Student: The target is V-type ATP synthase subunit F from a Clostridiales bacterium: MYRIGVIGDYDSICGFSALGMDIFPADDAEQAKKKLRELDNDEYGIVYVTEPLIMKMPEEYERFKSKTIPAVIAIPSTQGSGGFALEAIRNYVKQAVGSDIIFGDK

The starting nanobody, numbered sequentially, is: QVQLQESGGGLVQAGGSLRLSCAASGNIDSRNSAGWYRQAPGKEREFVAAIFSDGRTDYADSVKGRFTISRDNAKNTVYLQMNSLKPEDTAVYYCASDLAKYWGQGTQVTVSS

Predicted starting complex, target first:
Amino acid sequence: MYRIGVIGDYDSICGFSALGMDIFPADDAEQAKKKLRELDNDEYGIVYVTEPLIMKMPEEYERFKSKTIPAVIAIPSTQGSGGFALEAIRNYVKQAVGSDIIFGDK
Amino acid sequence: QVQLQESGGGLVQAGGSLRLSCAASGNIDSRNSAGWYRQAPGKEREFVAAIFSDGRTDYADSVKGRFTISRDNAKNTVYLQMNSLKPEDTAVYYCASDLAKYWGQGTQVTVSS
Repeated sequence: MYRIGVIGDYDSICGFSALGMDIFPADDAEQAKKKLRELDNDEYGIVYVTEPLIMKMPEEYERFKSKTIPAVIAIPSTQGSGGFALEAIRNYVKQAVGSDIIFGDK
Repeated sequence: QVQLQESGGGLVQAGGSLRLSCAASGNIDSRNSAGWYRQAPGKEREFVAAIFSDGRTDYADSVKGRFTISRDNAKNTVYLQMNSLKPEDTAVYYCASDLAKYWGQGTQVTVSS
């Protein structure tokens, strides 16, 4: 069963660990690229990345758009409510992958 | 669909200033994060500046203090004010919108010494 990863600055992503997601703090695009490539490993179905990091690695982000897994999905870094951001993410996952099977196996 | 058109490029002497504009047309989905990138001949395209939906900005180290990104949401236009230009700023400048989903065709900026 696939896992869900989150890459971004700690303050933006720390709350997602309470929802069973693996969080991966990254302070710059090089750290984010390295982690994203490490998560391209058949264990992760979705990897969320904060917008400031995506904007500094548009080519890397584009490489993952055509892949079925992991799906790389942008999240805002400045909207601090983990509950609000999580519900938006969950709804996007249902639309993008057509099911909530990733969430149902926890 | 969204189309982006850059303008304001040209030839300028070192130390000079230019203001680039990026006008978006089409549906409003392009109001998310926007940015400027540049590509010099023989080099990879590099990040220059971004403005996010909450108004925060970010800059490449090489342009901090000299370049300012701004946005006029009423006009669907993003700007790059470039001051204290250097020959190494010579490049084609591209705007991008909606997390780099949409790209303009680029505008040439040439800084002579």

Tutor: All the structures and binding effects here come from computation, not measurement.

Student: What happens with F52L and D58I in the binder's CDR2, plus L99R and K101A in CDR3?

Tutor: Predicted affinity decreases sharply. Originally, F52 and L99 lie against target E51 and M55, D58 forms a salt bridge with target K56, and K101 only grazes the target. The variant has no reliable pose, so no single replacement can be blamed. The starting design remains our template, the best so far.

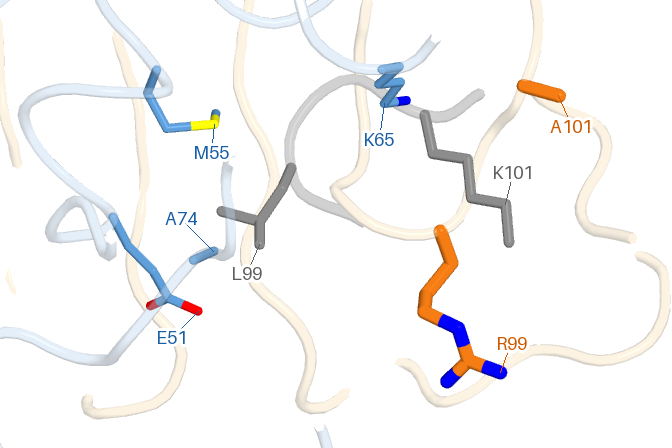
L99R and K101A are overlaid on the earlier pose near target E51, M55 and K65, with old side chains gray, new ones orange and target residues blue. In every panel, a dashed line is a polar contact in that particular model; only those that persist from model to model count as bonds in the text.

Student: What about G35R in CDR1?

Tutor: It is strongly disfavored by the calculation. G35 sits at the edge of target M55, and with arginine no dependable pose emerges. A long, charged side chain probably cannot fit beside that methionine.

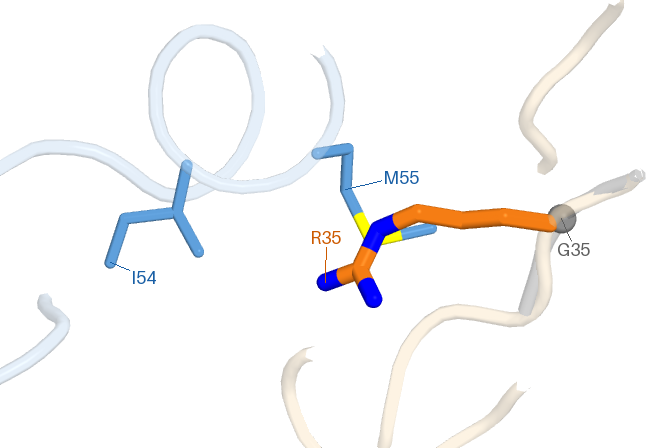
G35R is overlaid on the earlier pose beside target I54 and M55.

Student: And F52L alone?

Tutor: That is predicted to improve binding, and it becomes the template. Leucine stays against target E51 and P52 but leaves M55, as does binder L99. Meanwhile, binder S33 reaches M55, and S53 gains hydrogen bonds to target E51. The benefit may lie in this readjustment rather than in leucine itself.

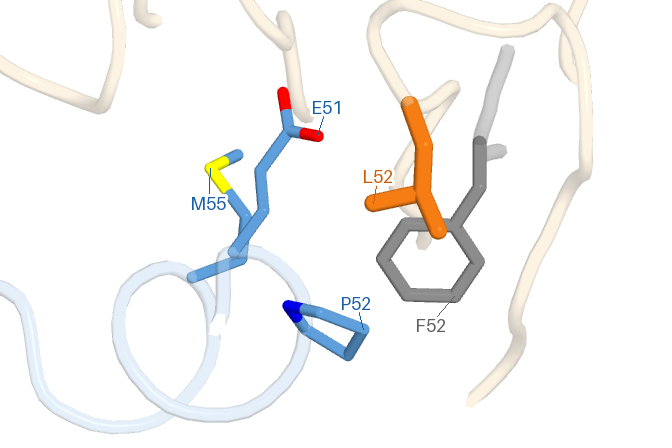
F52L is shown with target E51, P52 and M55.

Student: How do I28V and S33P in CDR1 fare?

Tutor: Predicted affinity increases, so both are carried forward. Position 28 has no lasting target contact either way. S33 hydrogen-bonds to target E51 and touches M55, whereas proline simply rests against E51, and binder L99 regains M55. Proline may stiffen the loop usefully, but the two replacements are not separated.

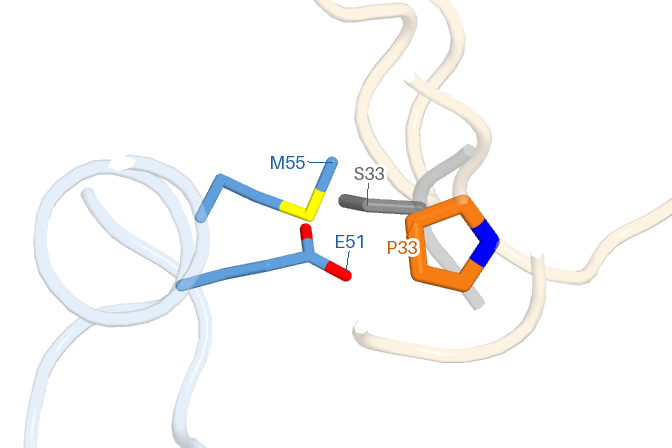
S33P is shown with target E51 and M55.

Student: What does S53A in CDR2 do?

Tutor: Predicted affinity is essentially unchanged, and the template stays. Alanine loses serine's backbone and side-chain hydrogen bonds to target E51, and binder P33 and L52 also slip off that residue. Those bonds look dispensable, perhaps because water can satisfy the same polar groups.

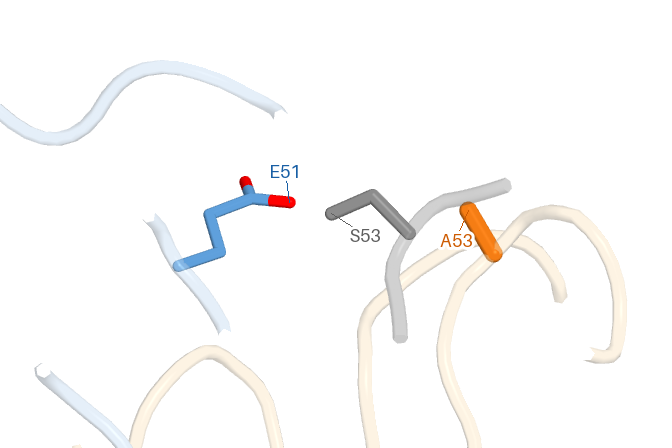
S53A is shown with target E51.

Student: Suppose we combine L52H, S53W, L99A and A100L.

Tutor: The predicted effect is negative. H52 keeps only target P52, while W53 trades hydrogen bonds to E51 for contact with target S81 and F84. A99 gives up leucine's packing against target E51, I54, M55 and Y61, although L100 now covers M55, P58 and Y61. Binder D58 also loses its salt bridge. The new contacts apparently fail to repay these losses.

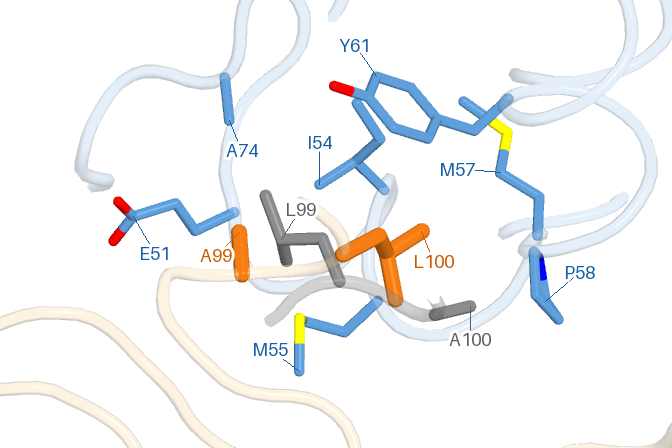
L99A and A100L are shown with target I54, M55, P58 and Y61.

Student: How about D58Y?

Tutor: It is predicted to impair binding severely, leaving no trustworthy pose. Aspartate pairs with the positive charge of target K56. Tyrosine is neutral and much larger, so lost charge pairing, crowding or both could be responsible.

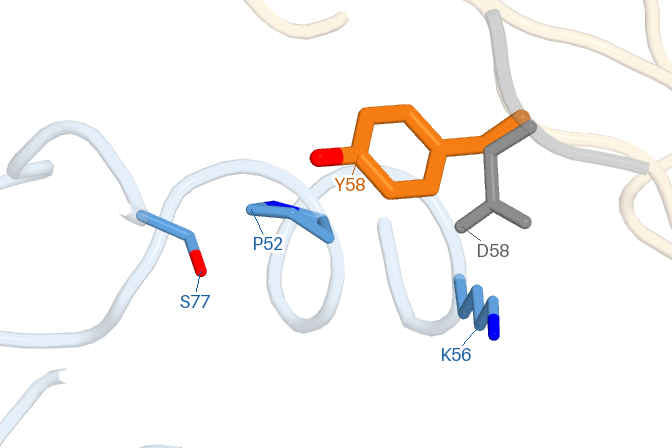
D58Y is shown with target P52, K56 and S77.

Student: And L99Y with A100G?

Tutor: The calculation has no real preference, so the template stands. Tyrosine keeps leucine's contacts, reaches target A74 and hydrogen-bonds to E51. Position 100 only skims the target either way. Binder P33 loses target E51 and R56 loses target Q79, which may offset the gains.

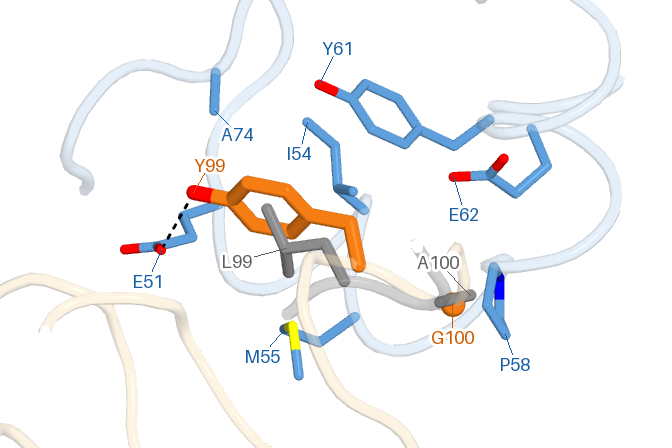
L99Y and A100G are shown with target E51, I54, M55, Y61 and A74.

Student: What comes of P33K, G35T, R56S and D58E together?

Tutor: Predicted affinity falls steeply. K33 gains a salt bridge to target E51, E58 preserves the one to K56, and T35, like glycine, hardly meets M55. However, S56 drops arginine's contacts with target S77 and Q79, and binder L52 and S53 lose E51. The cause is not isolated, but salt bridges alone evidently do not secure a good prediction.

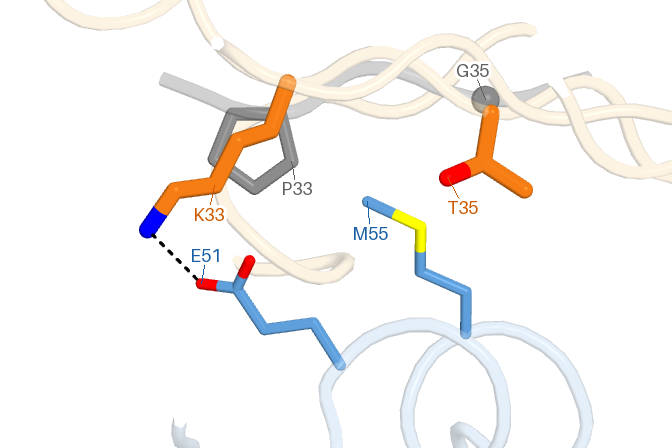
P33K and G35T are shown with target E51 and M55.

Student: What about D58W?

Tutor: The predicted effect is strongly negative, with no credible pose. Like tyrosine, tryptophan adds bulk and removes the charge that pairs with target K56. This suggests the spot suits a small acidic side chain.

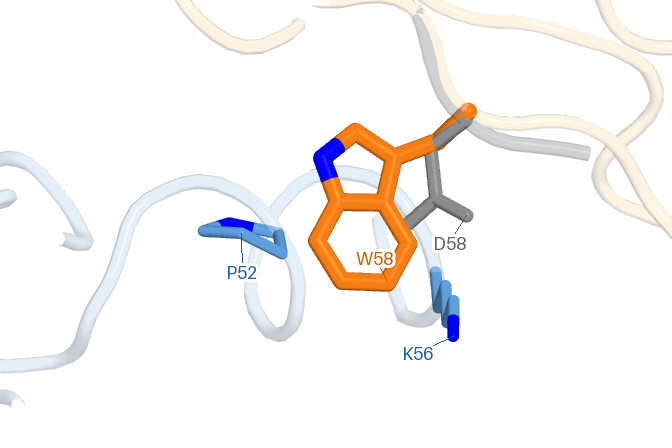
D58W is shown with target P52 and K56.

Student: What if L52F, S53A, L99Y and A100G come together?

Tutor: This variant is favored by the calculation and becomes the template. The restored F52 adds target M55 to its contacts with E51 and P52. A53 gives up the hydrogen bonds to E51, while Y99 supplies one and reaches target A74, though it leaves M55. G100 remains peripheral, and binder R56 loses a hydrogen bond to target S77.

Student: But wasn't leucine preferred at 52?

Tutor: Yes, with different neighbors. S53A and the CDR3 pair were each neutral earlier, so the benefit seems to depend on the combination. Perhaps F52 covers target M55 while Y99 takes over bonding to E51.

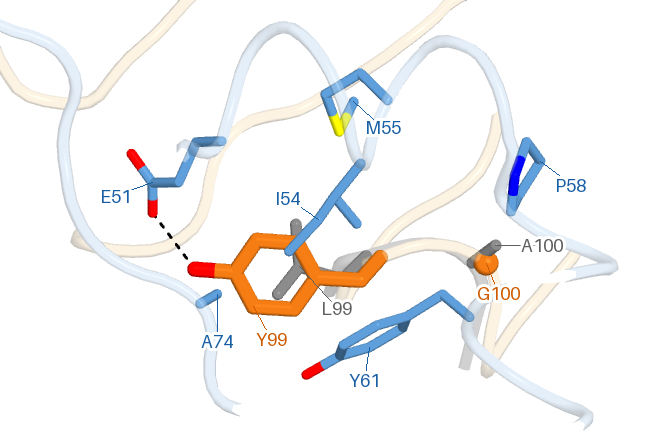
L99Y and A100G are shown with target E51, I54, M55, Y61 and A74.

Student: How do P33V, A34V, Y99N and G100Y fare?

Tutor: They are predicted to impair binding greatly. V33 keeps target M55 but loses E51, position 34 stays marginal, and N99 surrenders tyrosine's packing and hydrogen bond. Y100 lies against target I54, M55, P58 and Y61 and bonds to the target backbone, but the pose shifts, and binder F47 and A50 leave M55. A ring at 100 seems a poor substitute for one at 99, at least in this combination.

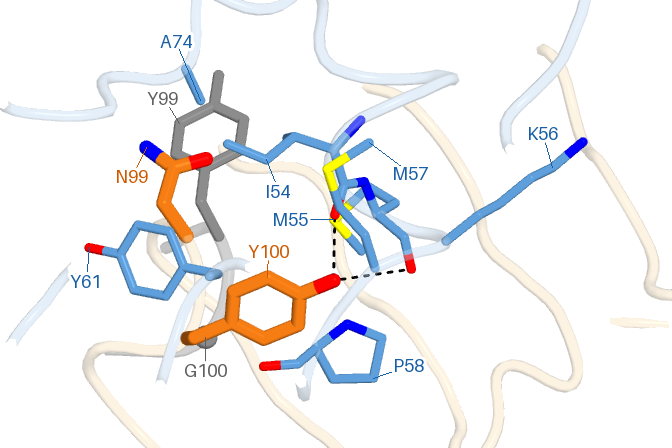
Y99N and G100Y are shown near target I54, M55, P58 and Y61, with the old binder overlaid on the new pose.

Student: And Y99R by itself?

Tutor: Predicted affinity decreases. Arginine replaces the hydrogen bond to target E51 with a salt bridge and still touches I54, Y61 and A74, but no longer packs against E51. That largely hydrophobic patch probably suits an uncharged side chain better, since burying a charge is costly.

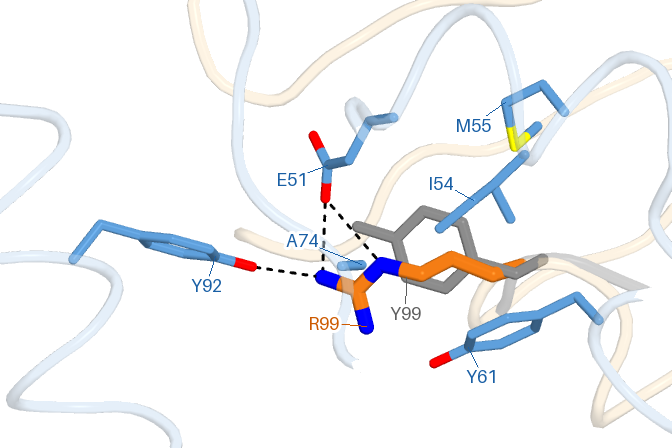
Y99R is shown with target E51, I54, Y61 and A74.

Student: What does R56N do?

Tutor: The predicted effect is neutral, and we keep the template. Arginine bonds to the backbone of target S77 and lies along T78 and Q79, whereas asparagine just bonds to the Q79 backbone. This target loop appears to accept different partners.

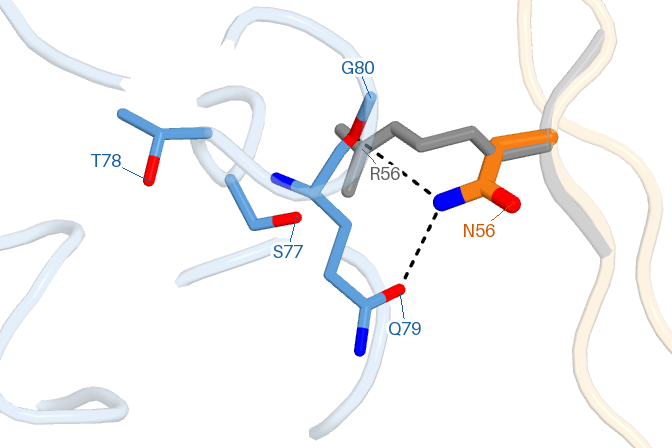
R56N is shown with target S77, T78 and Q79.

Student: Next, what about P33F, F52A, R56K and Y99K?

Tutor: The set is heavily disfavored by the calculation. It removes the rings at 52 and 99, adds bulk at 33 and alters the contact with target S77. The side chains around target E51 and M55 are thus extensively changed, but without a reliable pose I cannot say which matters most.

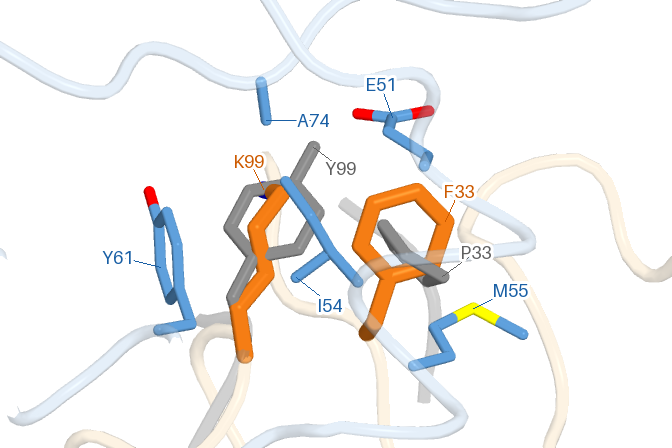
Y99K and P33F are shown with target E51, I54, M55 and Y61.

Student: And P33Y with A50K in CDR2?

Tutor: Predicted affinity drops a long way, and no convincing pose is found. P33 and A50 are compact residues against target M55. Larger ones may crowd it, and lysine would bring a positive charge near target K56.

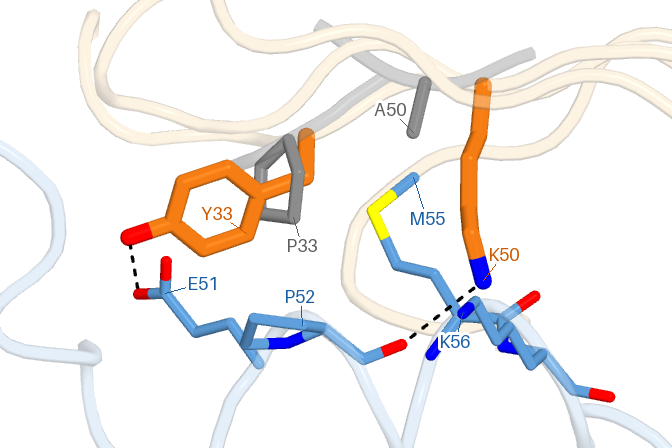
P33Y and A50K are shown with target E51, M55 and K56.

Student: What happens with R56Y and K101H?

Tutor: Predicted binding is about the same, so neither is kept. Y56 exchanges the hydrogen bond to target S77 for packing against Q79 and G80. H101 bonds to target E62, where lysine had no stable contact, and binder D98 gains a salt bridge to target K65. These added contacts at the rim bring no net gain.

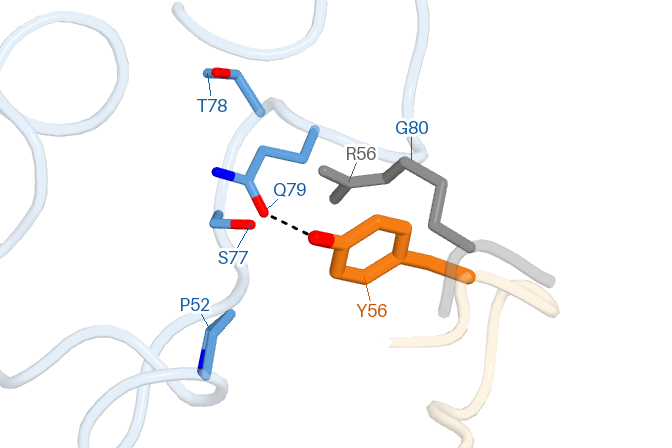
R56Y is shown with target S77, T78, Q79 and G80.

Student: How about P33F, G35T, F52W and Y99W?

Tutor: The predicted effect is negative and large. F33 loses proline's contacts with target E51 and M55, and T35 stays marginal. W52 hydrogen-bonds to E51 and keeps M55 but loses P52, while W99 covers tyrosine's patch plus M55, without the hydrogen bond. Binder R56 loses target S77, though new contacts form with target E59 and K65. So much added bulk may spoil the fit.

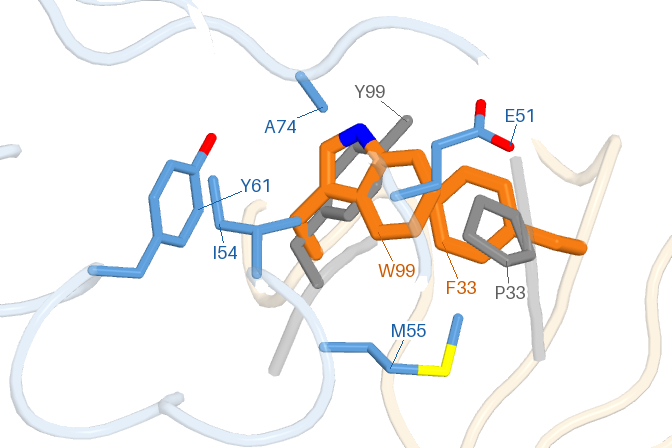
Y99W and P33F are shown with target E51, I54, M55 and Y61.

Student: Which design is best overall?

Tutor: The template carrying I28V, S33P, S53A, L99Y and A100G, with F52 restored. It is predicted to bind far better than the start, with moderate confidence in its interface.

Its sequence is: QVQLQESGGGLVQAGGSLRLSCAASGNVDSRNPAGWYRQAPGKEREFVAAIFADGRTDYADSVKGRFTISRDNAKNTVYLQMNSLKPEDTAVYYCASDYGKYWGQGTQVTVSS

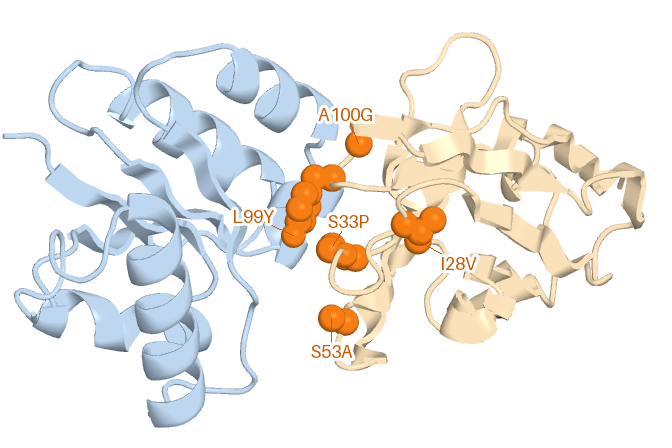
The whole final complex shows the target in pale blue, the binder in pale orange and side chains that differ from the start as orange spheres.

Student: So what does this target want from a binder?

Tutor: The predictions favor a close, mostly nonpolar fit around target M55, supplied by binder P33, A50 and F52 with framework Y37 and F47. Y37 also bonds to the M55 backbone and joins binder W103 against target P58. Framework R45 pairs with target E59, although these framework positions were never varied.

They favor compact residues at binder positions 33, 35 and 50, phenylalanine or leucine at 52 depending on its neighbors, and aspartate at 58 facing target K56. At 99 they favor a sizeable uncharged side chain against target I54, Y61 and A74, with tyrosine also bonding to E51, next to a small residue at 100. Positions 53 and 56 are more tolerant.

The things to avoid, by these predictions, are aromatic rings at 58, arginine at 35 or 99 and, less certainly, several bulky replacements crowded around target M55.